# Nanobody design against a Bacteroidota FeS assembly SUF system protein

The target is a Bacteroidota protein of the SUF system, which assembles iron-sulfur clusters. Its binding site combines a strand carrying hydrophobic and acidic side chains with neighboring loops and acidic helices.

Target sequence: MDENNPNQNTNTVSENYPVTEDRVIDAIRMVYDPELPVNVYDLGLIYEINITPPDEVHIVMTLTTPNCPSALTLPGEVETMVCSLPEVGKCTLEVTFDPPYTMDMMTDAAKLEMGLMY

Starting nanobody (VHH): QVQLVESGGGSVQAGGSLRLSCAASGSLPSNAAMGWFRQAPGKEREGVAALSRVLGRTYYADSVKGRFTVSLDNAKNTVYLQMNSLKPEDTALYYCAATSPPSVSWRGLESYAYWGQGTQVTVSA

Computed backbone of the complex, before any changes:
């Protein structure tokens, strides 16, 4: 990106910095597990979103199982979706299996949709 | 249903210490975070410290780093906030809060579904 971007000066740490958690979460919700009717955010696969102002994002995520065929593609899809946001200048993604994923990590809405709670 | 009860507030001279406790009743999901917020008169509620139960990581506002420590007693479902080197600027009503899953952000008020009633901390100059 050109260092002469006229609309990007300096950012102080504030609630109005250019990249927001809500915006990043919305992007992640566009990525679906190929075998479940639940996006990866609501499935509980995102362990952490770290934003470093003004425009850096680091994501920590897991997978339902390391041996799933989607294990080769889902992290790349999440990273691509977040990095494609116009307000994000740098994004990185970390995959961990510690702790291992468990189904109770889903949002309540996802659990209800999948018949896992009443 | 989760209920949160804070205790340990009080008055202290600058440089003193207090330990806040927050006992949770009910079952929190394993990926729920617990945290502390505060609100001084005329100011907005702000995040102070939090503990991610998923990653086992702790988070602190810059204004309290090195002075405050959050910890968890899993056996008692109780989170603590140890406050050292207290300043008059730390005077506020302190709230315990817990997230509804998934718990990806420690600072966002909207992520916290369960709130305690608050405990007052007053630090005299």
């Amino acid at each position: 990106m050109d260092e002469n971007n006229p609309n990007q000066n300096t950012n102080t740490v504030s609630e109005n910095y250019p990249v927001t958690e809500d915006r990043v979460i919305d992007a992640i919700r566009m990525v679906y597990d190929p075998e479940l009717p639940v996006n990866v955010y609501d499935l509980g696969l995102i362990y952490e979103i770290n934003i470093t102002p003004p425009d850096e994002v680091h994501i920590v995520m897991t997978l339902t199982t390391p041996n799933c065929p989607s294990a080769l593609t889902l992290p790349g899809e999440v990273e691509t979706m977040v990095c494609s946001l116009p307000e994000v200048g740098k994004c990185t993604l970390e995959v961990t299996f510690d702790p291992p994923y468990t189904m109770d990590m889903m949002t309540d809405a996802a659990k209800l949709e999948m018949g896992l709670m009443y | 249903q989760v209920q949160l009860v804070e205790s340990g507030g009080g008055s202290v001279q600058a440089g003193g210490s207090l330990r806040l406790s927050c006992a949770a009743s009910g079952s929190l999901p394993s990926n729920a975070a617990m945290g502390w917020f505060r609100q001084a008169p005329g100011k907005e509620r702000e995040g102070v410290a939090a503990l991610s139960r998923v990653l086992g990581r702790t988070y602190y506002a810059d204004s309290v780093k090195g002075r405050f420590t959050v910890s968890l007693d899993n056996a008692k479902n109780t989170v603590y906030l140890q406050m050292n080197s207290l300043k008059p600027e730390d005077t506020a009503l302190y709230y315990c809060a817990a997230t509804s899953p998934p718990s990806v952000s420690w600072r966002g008020l909207e992520s916290y579904a369960y709130w305690g009633q608050g405990t007052q901390v007053t630090v005299s100059a």

All structures and contacts here come from models of the complex, and every outcome is predicted from those models rather than measured. Residues are numbered sequentially along each chain, without an antibody numbering scheme.

At the start, the binder's CDR1 meets target D104 and M105, and CDR2 covers target Y47, E48 and P99. CDR3 reaches target E21, Y41, I46, I49 and T107. Each trial makes substitutions in the parent, meaning the best binder design so far.

## Trial 1: positions 100 and 101

The substitutions are S to E at position 100 and P to I at position 101, both in CDR3. Binder S100 has no steady target contact, and P101 only grazes target M105, M106 and T107. The variant is predicted to bind far better and becomes the parent.

E100 packs against target T107 and hydrogen bonds to the backbone of target D108, despite their like charges. I101 lies against target Y41, G44, M106 and T107. Binder V104 gains backbone hydrogen bonds with target Y47 and I49, while CDR1 loses hydrogen bonding to target D104 and M105. The pair may help CDR3 align with the target strand, though neither substitution is isolated here.

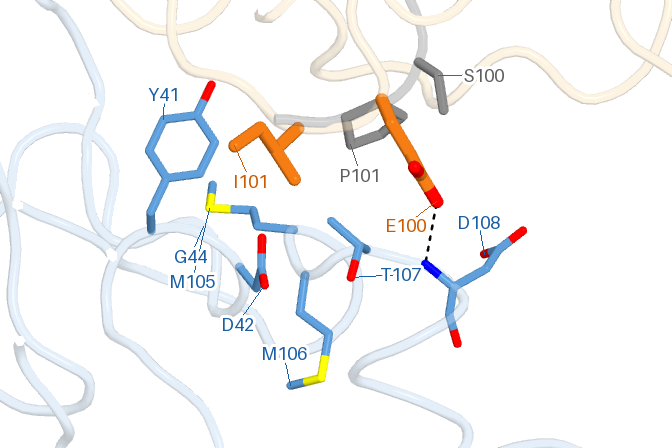
S to E at position 100 and P to I at position 101 near target Y41, G44, T107 and D108, with old side chains gray, new ones orange and target residues blue. These views use one predicted model apiece and draw its polar contacts as dashes; the description keeps to bonds found in a majority of the models.

## Trial 2: position 100

E to N at position 100 replaces the glutamate that touches target T107 and the D108 backbone. This is computed to be strongly unfavorable, so the parent stays.

The variant cannot be placed reliably on the target. The shorter asparagine may fail to reach glutamate's partners, a loss that would outweigh any relief from repulsion by target D108.

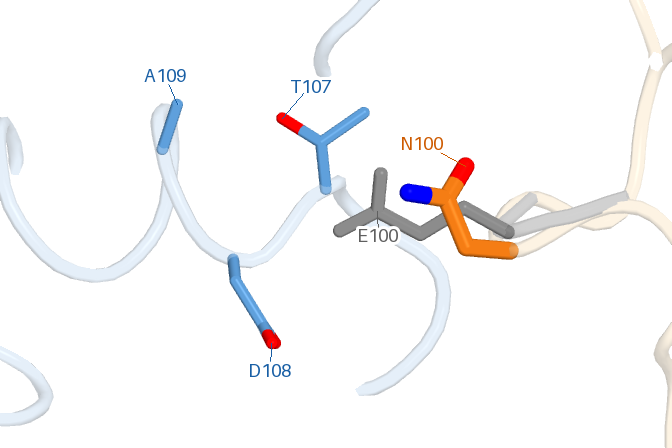
E to N at position 100, overlaid on the parent's pose beside target T107, D108 and A109.

## Trial 3: positions 55 and 100

This trial combines L to M at position 55, in CDR2, with E to Y at position 100. Binder L55 rests on target Y47, E48 and V60, and E100 contacts target T107 and D108. The pair is predicted to destabilize the complex greatly and is dropped.

No dependable bound arrangement emerges. Losing E100 could be enough, given trial 2, but the more flexible methionine may also contribute.

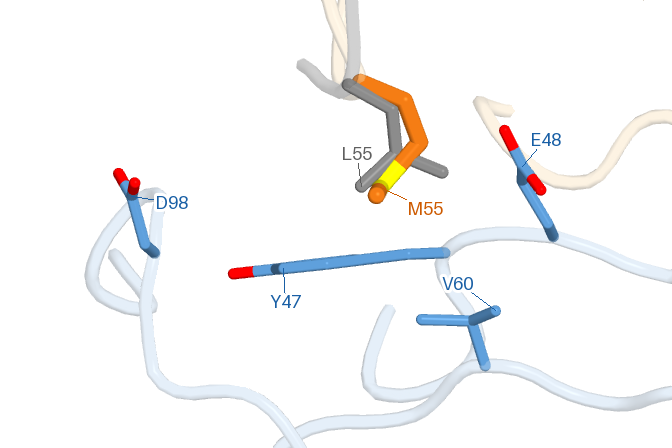
L to M at position 55, with target Y47, E48, V60 and D98.

## Trial 4: positions 101 and 114

CDR3 receives I to T at position 101 and Y to F at position 114. Binder I101 touches target Y41, G44, M106 and T107, whereas Y114 has no lasting contact. The result is computed to be favorable, and both substitutions carry forward.

T101 keeps only the packing against target G44, which binder P102 now also touches. F114 stays off the interface. These contacts do not readily explain the gain, and either substitution could be responsible.

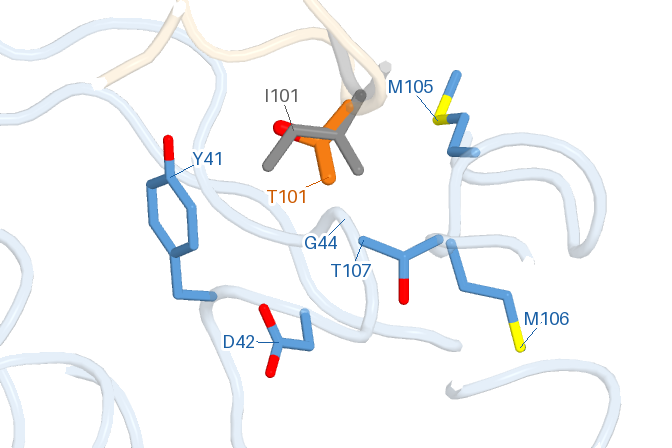
I to T at position 101, among target Y41, G44, M106 and T107.

## Trial 5: positions 105 and 109

The CDR3 substitutions are S to Y at position 105 and L to N at position 109. Binder S105 hydrogen bonds to target E21 and packs against it and target I49, while the L109 backbone also bonds to E21. The variant is predicted to bind worse and is set aside.

Y105 packs against target E21 and I25 and hydrogen bonds to target Y41. N109 has no steady contact, and binder T101 leaves target G44. The new contacts probably do not repay the lost hydrogen bonds to E21.

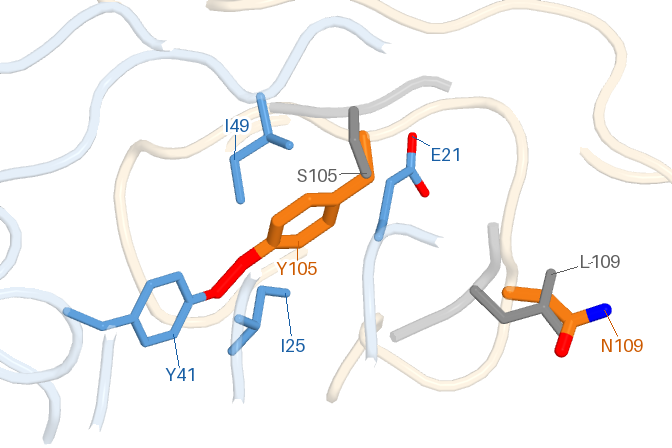
S to Y at position 105 and L to N at position 109, near target E21, I25, Y41 and I49.

## Trial 6: position 31

N to M at position 31 changes a CDR1 residue that lies against target M105. It is predicted to destabilize the complex severely, and the parent keeps N31.

The model gives no trustworthy placement, so the cause is uncertain. Although methionine seems a natural partner for target M105, this spot may need a shorter, polar side chain.

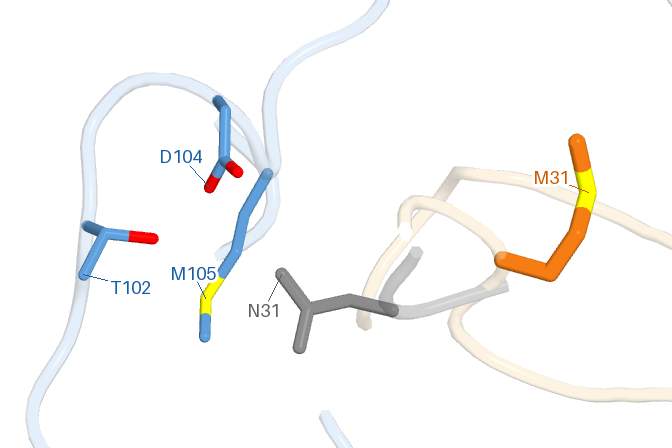
N to M at position 31, overlaid on the parent's pose near target T102, D104 and M105.

## Trial 7: positions 52 and 55

In CDR2, S to A at position 52 accompanies L to Y at position 55. Binder S52 just brushes target Y47, and L55 sits on target Y47, E48 and V60. The combination is computed to be highly unfavorable and is not kept.

The binder's position on the target becomes uncertain. Both replacements of L55 occur in much poorer variants, suggesting that leucine's compact branching suits this patch, but neither is tested alone.

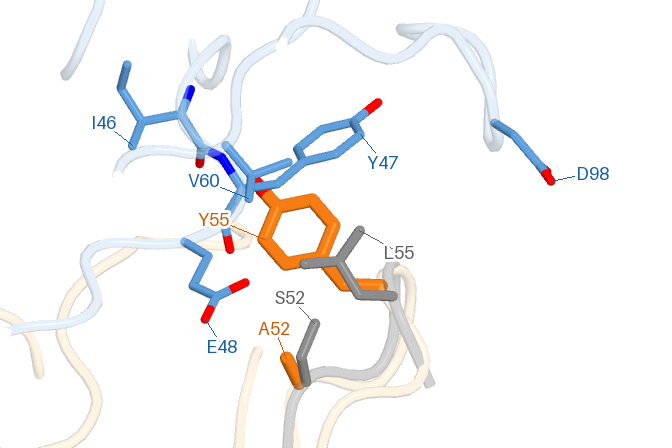
S to A at position 52 and L to Y at position 55, overlaid on the parent's pose with target Y47, E48 and V60.

## Trial 8: positions 102 and 108

This trial makes P to I at position 102 and G to L at position 108 in CDR3. Binder P102 nestles against target G44, Y47 and M105, while G108 skims target E21. The variant is predicted to bind far worse, leaving the parent unchanged.

I102 retains only target Y47, and L108 makes glancing contact with target E21 and I51. Binder N31 and E100 lose their hold on the target. Proline's rigidity or glycine's backbone freedom may be needed to shape the loop.

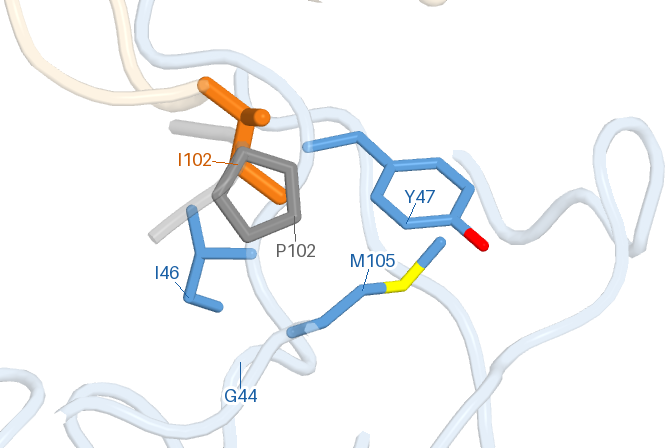
P to I at position 102, beside target G44, I46, Y47 and M105.

## Trial 9: position 101

T to Y at position 101 puts an aromatic ring where threonine touches target G44. The substitution is computed to be strongly unfavorable, and T101 stays.

Y101 hydrogen bonds to target R29 and D42 and packs against target Y41 and T107. Binder R57 gains a salt bridge to target E94, and binder W106 engages target I49 and N50. However, binder N31 loses target M105, and E100 loses its packing and hydrogen bond at target T107 and D108. The ring probably shifts the binder, trading valuable contacts for less useful ones.

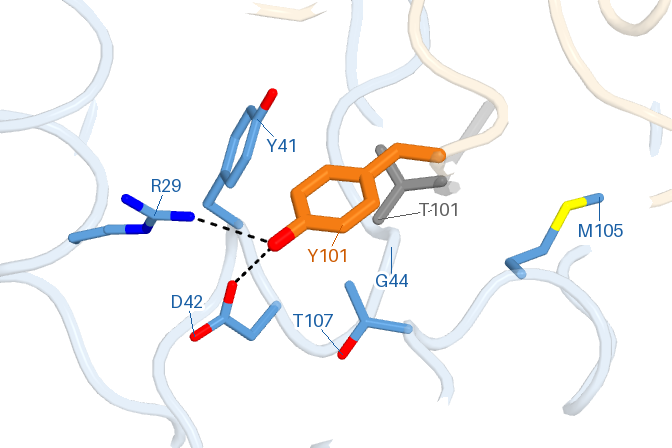
T to Y at position 101, with target R29, Y41, D42, G44 and T107.

## Trial 10: positions 101 and 110

T to P at position 101 restores the starting residue, alongside E to S at position 110 in CDR3. Binder T101 touches target G44. Binder E110 packs against target E21 and D22, and its backbone hydrogen bonds to E21. Together the changes are predicted to destabilize the complex greatly, and both are discarded.

P101 scarcely reaches target T107, and S110 only grazes target E21 and D22. CDR1 regains its starting hydrogen bonds, but binder E100 disengages and P102 loses target Y47. Proline may bend the loop away from the arrangement E100 needs, though lost packing at position 110 could also matter.

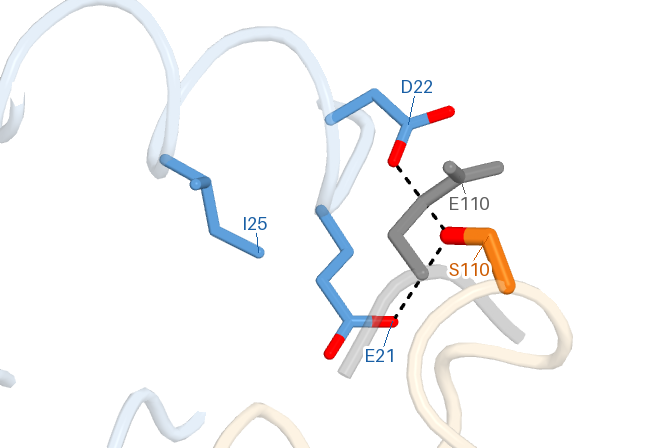
E to S at position 110, near target E21, D22 and I25.

## Trial 11: positions 107 and 108

The substitutions are R to K at position 107 and G to R at position 108 in CDR3. Binder R107 hydrogen bonds to the target I51 backbone and lies along target I51 and P53, while G108 lightly touches target E21. The variant is predicted to bind much worse, so the parent stands.

K107 merely brushes target E21. R108 forms a salt bridge with target D22 and packs against target E21 and I25, but approaches the positive target R29. Binder S103 loses its packing and backbone pairing with target I46, although it gains another hydrogen bond there. The salt bridge apparently cannot offset losing R107 and disturbing the loop.

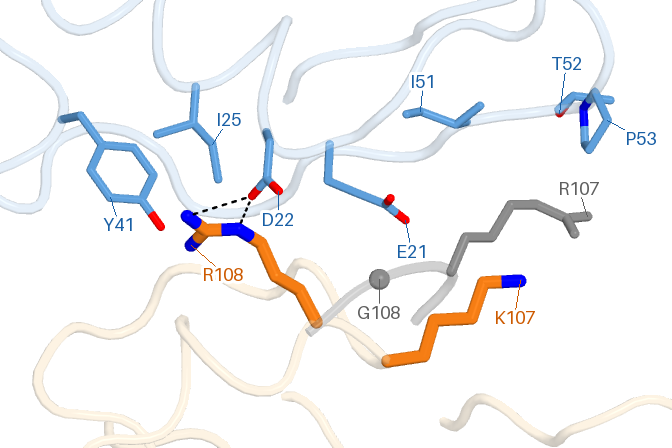
R to K at position 107 and G to R at position 108, with target E21, D22, I25, I51 and P53.

## Trial 12: position 57

R to K at position 57 alters the CDR2 residue that forms a salt bridge with target E48. The change is computed to be roughly neutral, and the parent retains R57.

K57 makes the same salt bridge, suggesting that positive charge matters more here than side-chain shape.

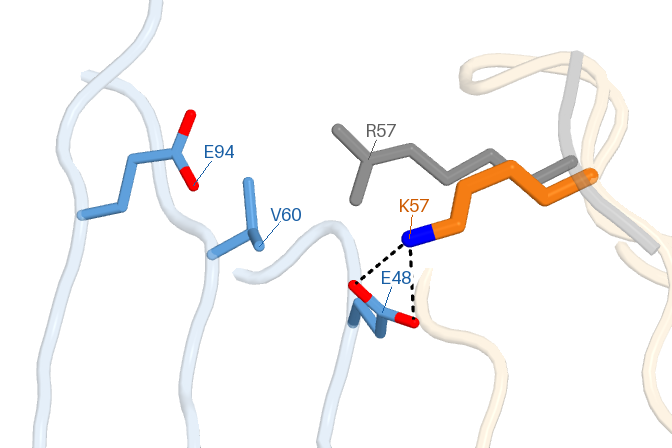
R to K at position 57, beside target E48, V60 and E94.

## Trial 13: position 103

S to V at position 103 replaces a CDR3 serine that touches target Y41 and I46 and pairs backbone to backbone with I46. It is predicted to stabilize the complex and enters the parent.

V103 keeps these contacts and adds packing against target E48 and I49, while binder L55 loses E48. Valine favors strand geometry and offers more nonpolar surface, which likely suits this stretch of the target.

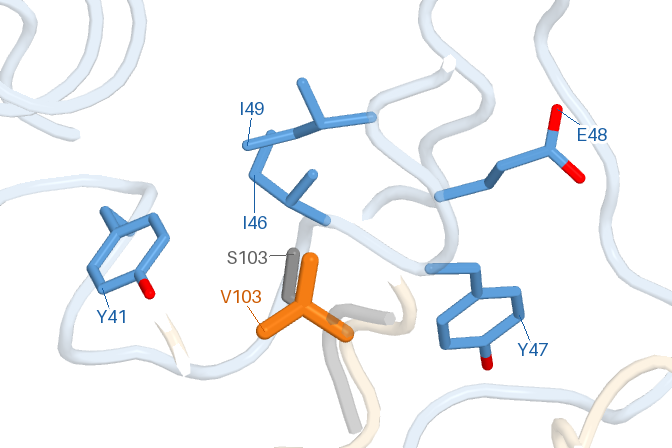
S to V at position 103, among target Y41, I46, E48 and I49.

## Trial 14: positions 54 and 110

This trial pairs V to T at position 54, in CDR2, with E to D at position 110. Binder V54 touches target Y47 and P99, and E110 meets target E21, D22 and I25. The variant is predicted to bind about as well as the parent, which is retained.

T54 packs as valine does. D110 keeps the backbone hydrogen bond to target E21 and adds a bond to the target D22 backbone, but loses target I25 and sits near both acidic side chains. Binder N31 also loses target M105. The gains and losses may cancel.

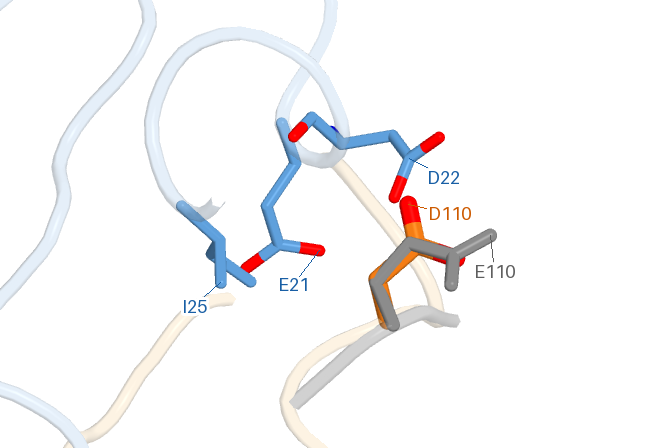
E to D at position 110, near target E21, D22 and I25.

## Trial 15: positions 104 and 107

CDR3 takes V to K at position 104 and R to I at position 107. Binder V104 pairs with the backbone of target Y47 and I49 and touches target E48, while R107 holds target I51 and P53. The pair is computed to be strongly unfavorable and is rejected.

No reliable complex is obtained. Lysine may disturb the strand pairing, and isoleucine cannot supply arginine's side-chain hydrogen bond, but their effects cannot be separated.

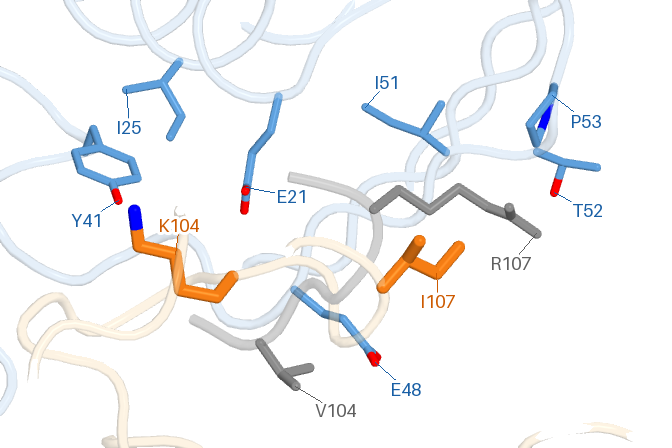
V to K at position 104 and R to I at position 107, with target E48, I51 and P53.

## The best design

The design from trial 13 is the best overall and is predicted to bind far better than the start, with a confidently modeled interface. It carries E100, T101, V103 and F114, all in CDR3.

Final sequence: QVQLVESGGGSVQAGGSLRLSCAASGSLPSNAAMGWFRQAPGKEREGVAALSRVLGRTYYADSVKGRFTVSLDNAKNTVYLQMNSLKPEDTALYYCAATETPVVSWRGLESYAFWGQGTQVTVSA

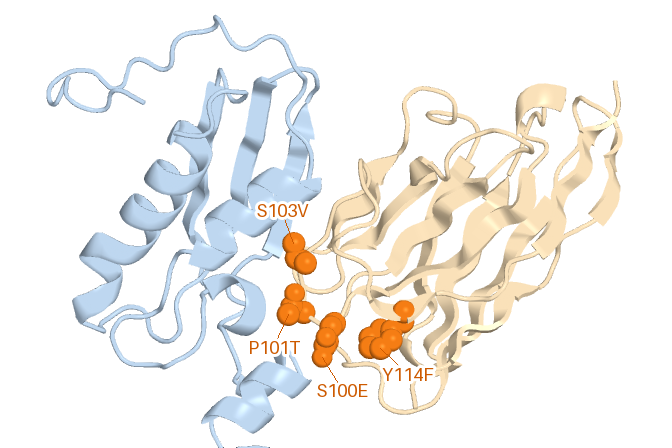
The whole final complex, with the target pale blue, the binder pale orange and side chains that differ from the start as orange spheres.

## What this target wants from a binder

The predictions favor a CDR3 that pairs its backbone with target I46, Y47 and I49, using the compact, strand-forming binder residues V103 and V104. Just before them, they favor glutamate at position 100 to reach target T107 and D108, a modest side chain such as threonine at 101, and proline at 102. Further along, binder S105, S111 and the backbone of L109 and E110 supply hydrogen bonds to target E21, and binder R107 holds target I51 and P53.

Outside CDR3, the favored binder has N31 against target M105, valine or threonine at 54 and leucine at 55 against target Y47, and Y59 plus a positive residue at 57 for target E48. Evidence from single substitutions covers only binder positions 31, 57, 100, 101 and 103, so the other preferences are less certain.

The predictions argue against methionine at binder position 31, asparagine at 100 and tyrosine at 101. More tentatively, they disfavor added bulk at 55, 105 or 108 and the replacement of P102 or R107. Avoid adding a hydrogen bond or salt bridge at the cost of the contacts that already seat CDR3.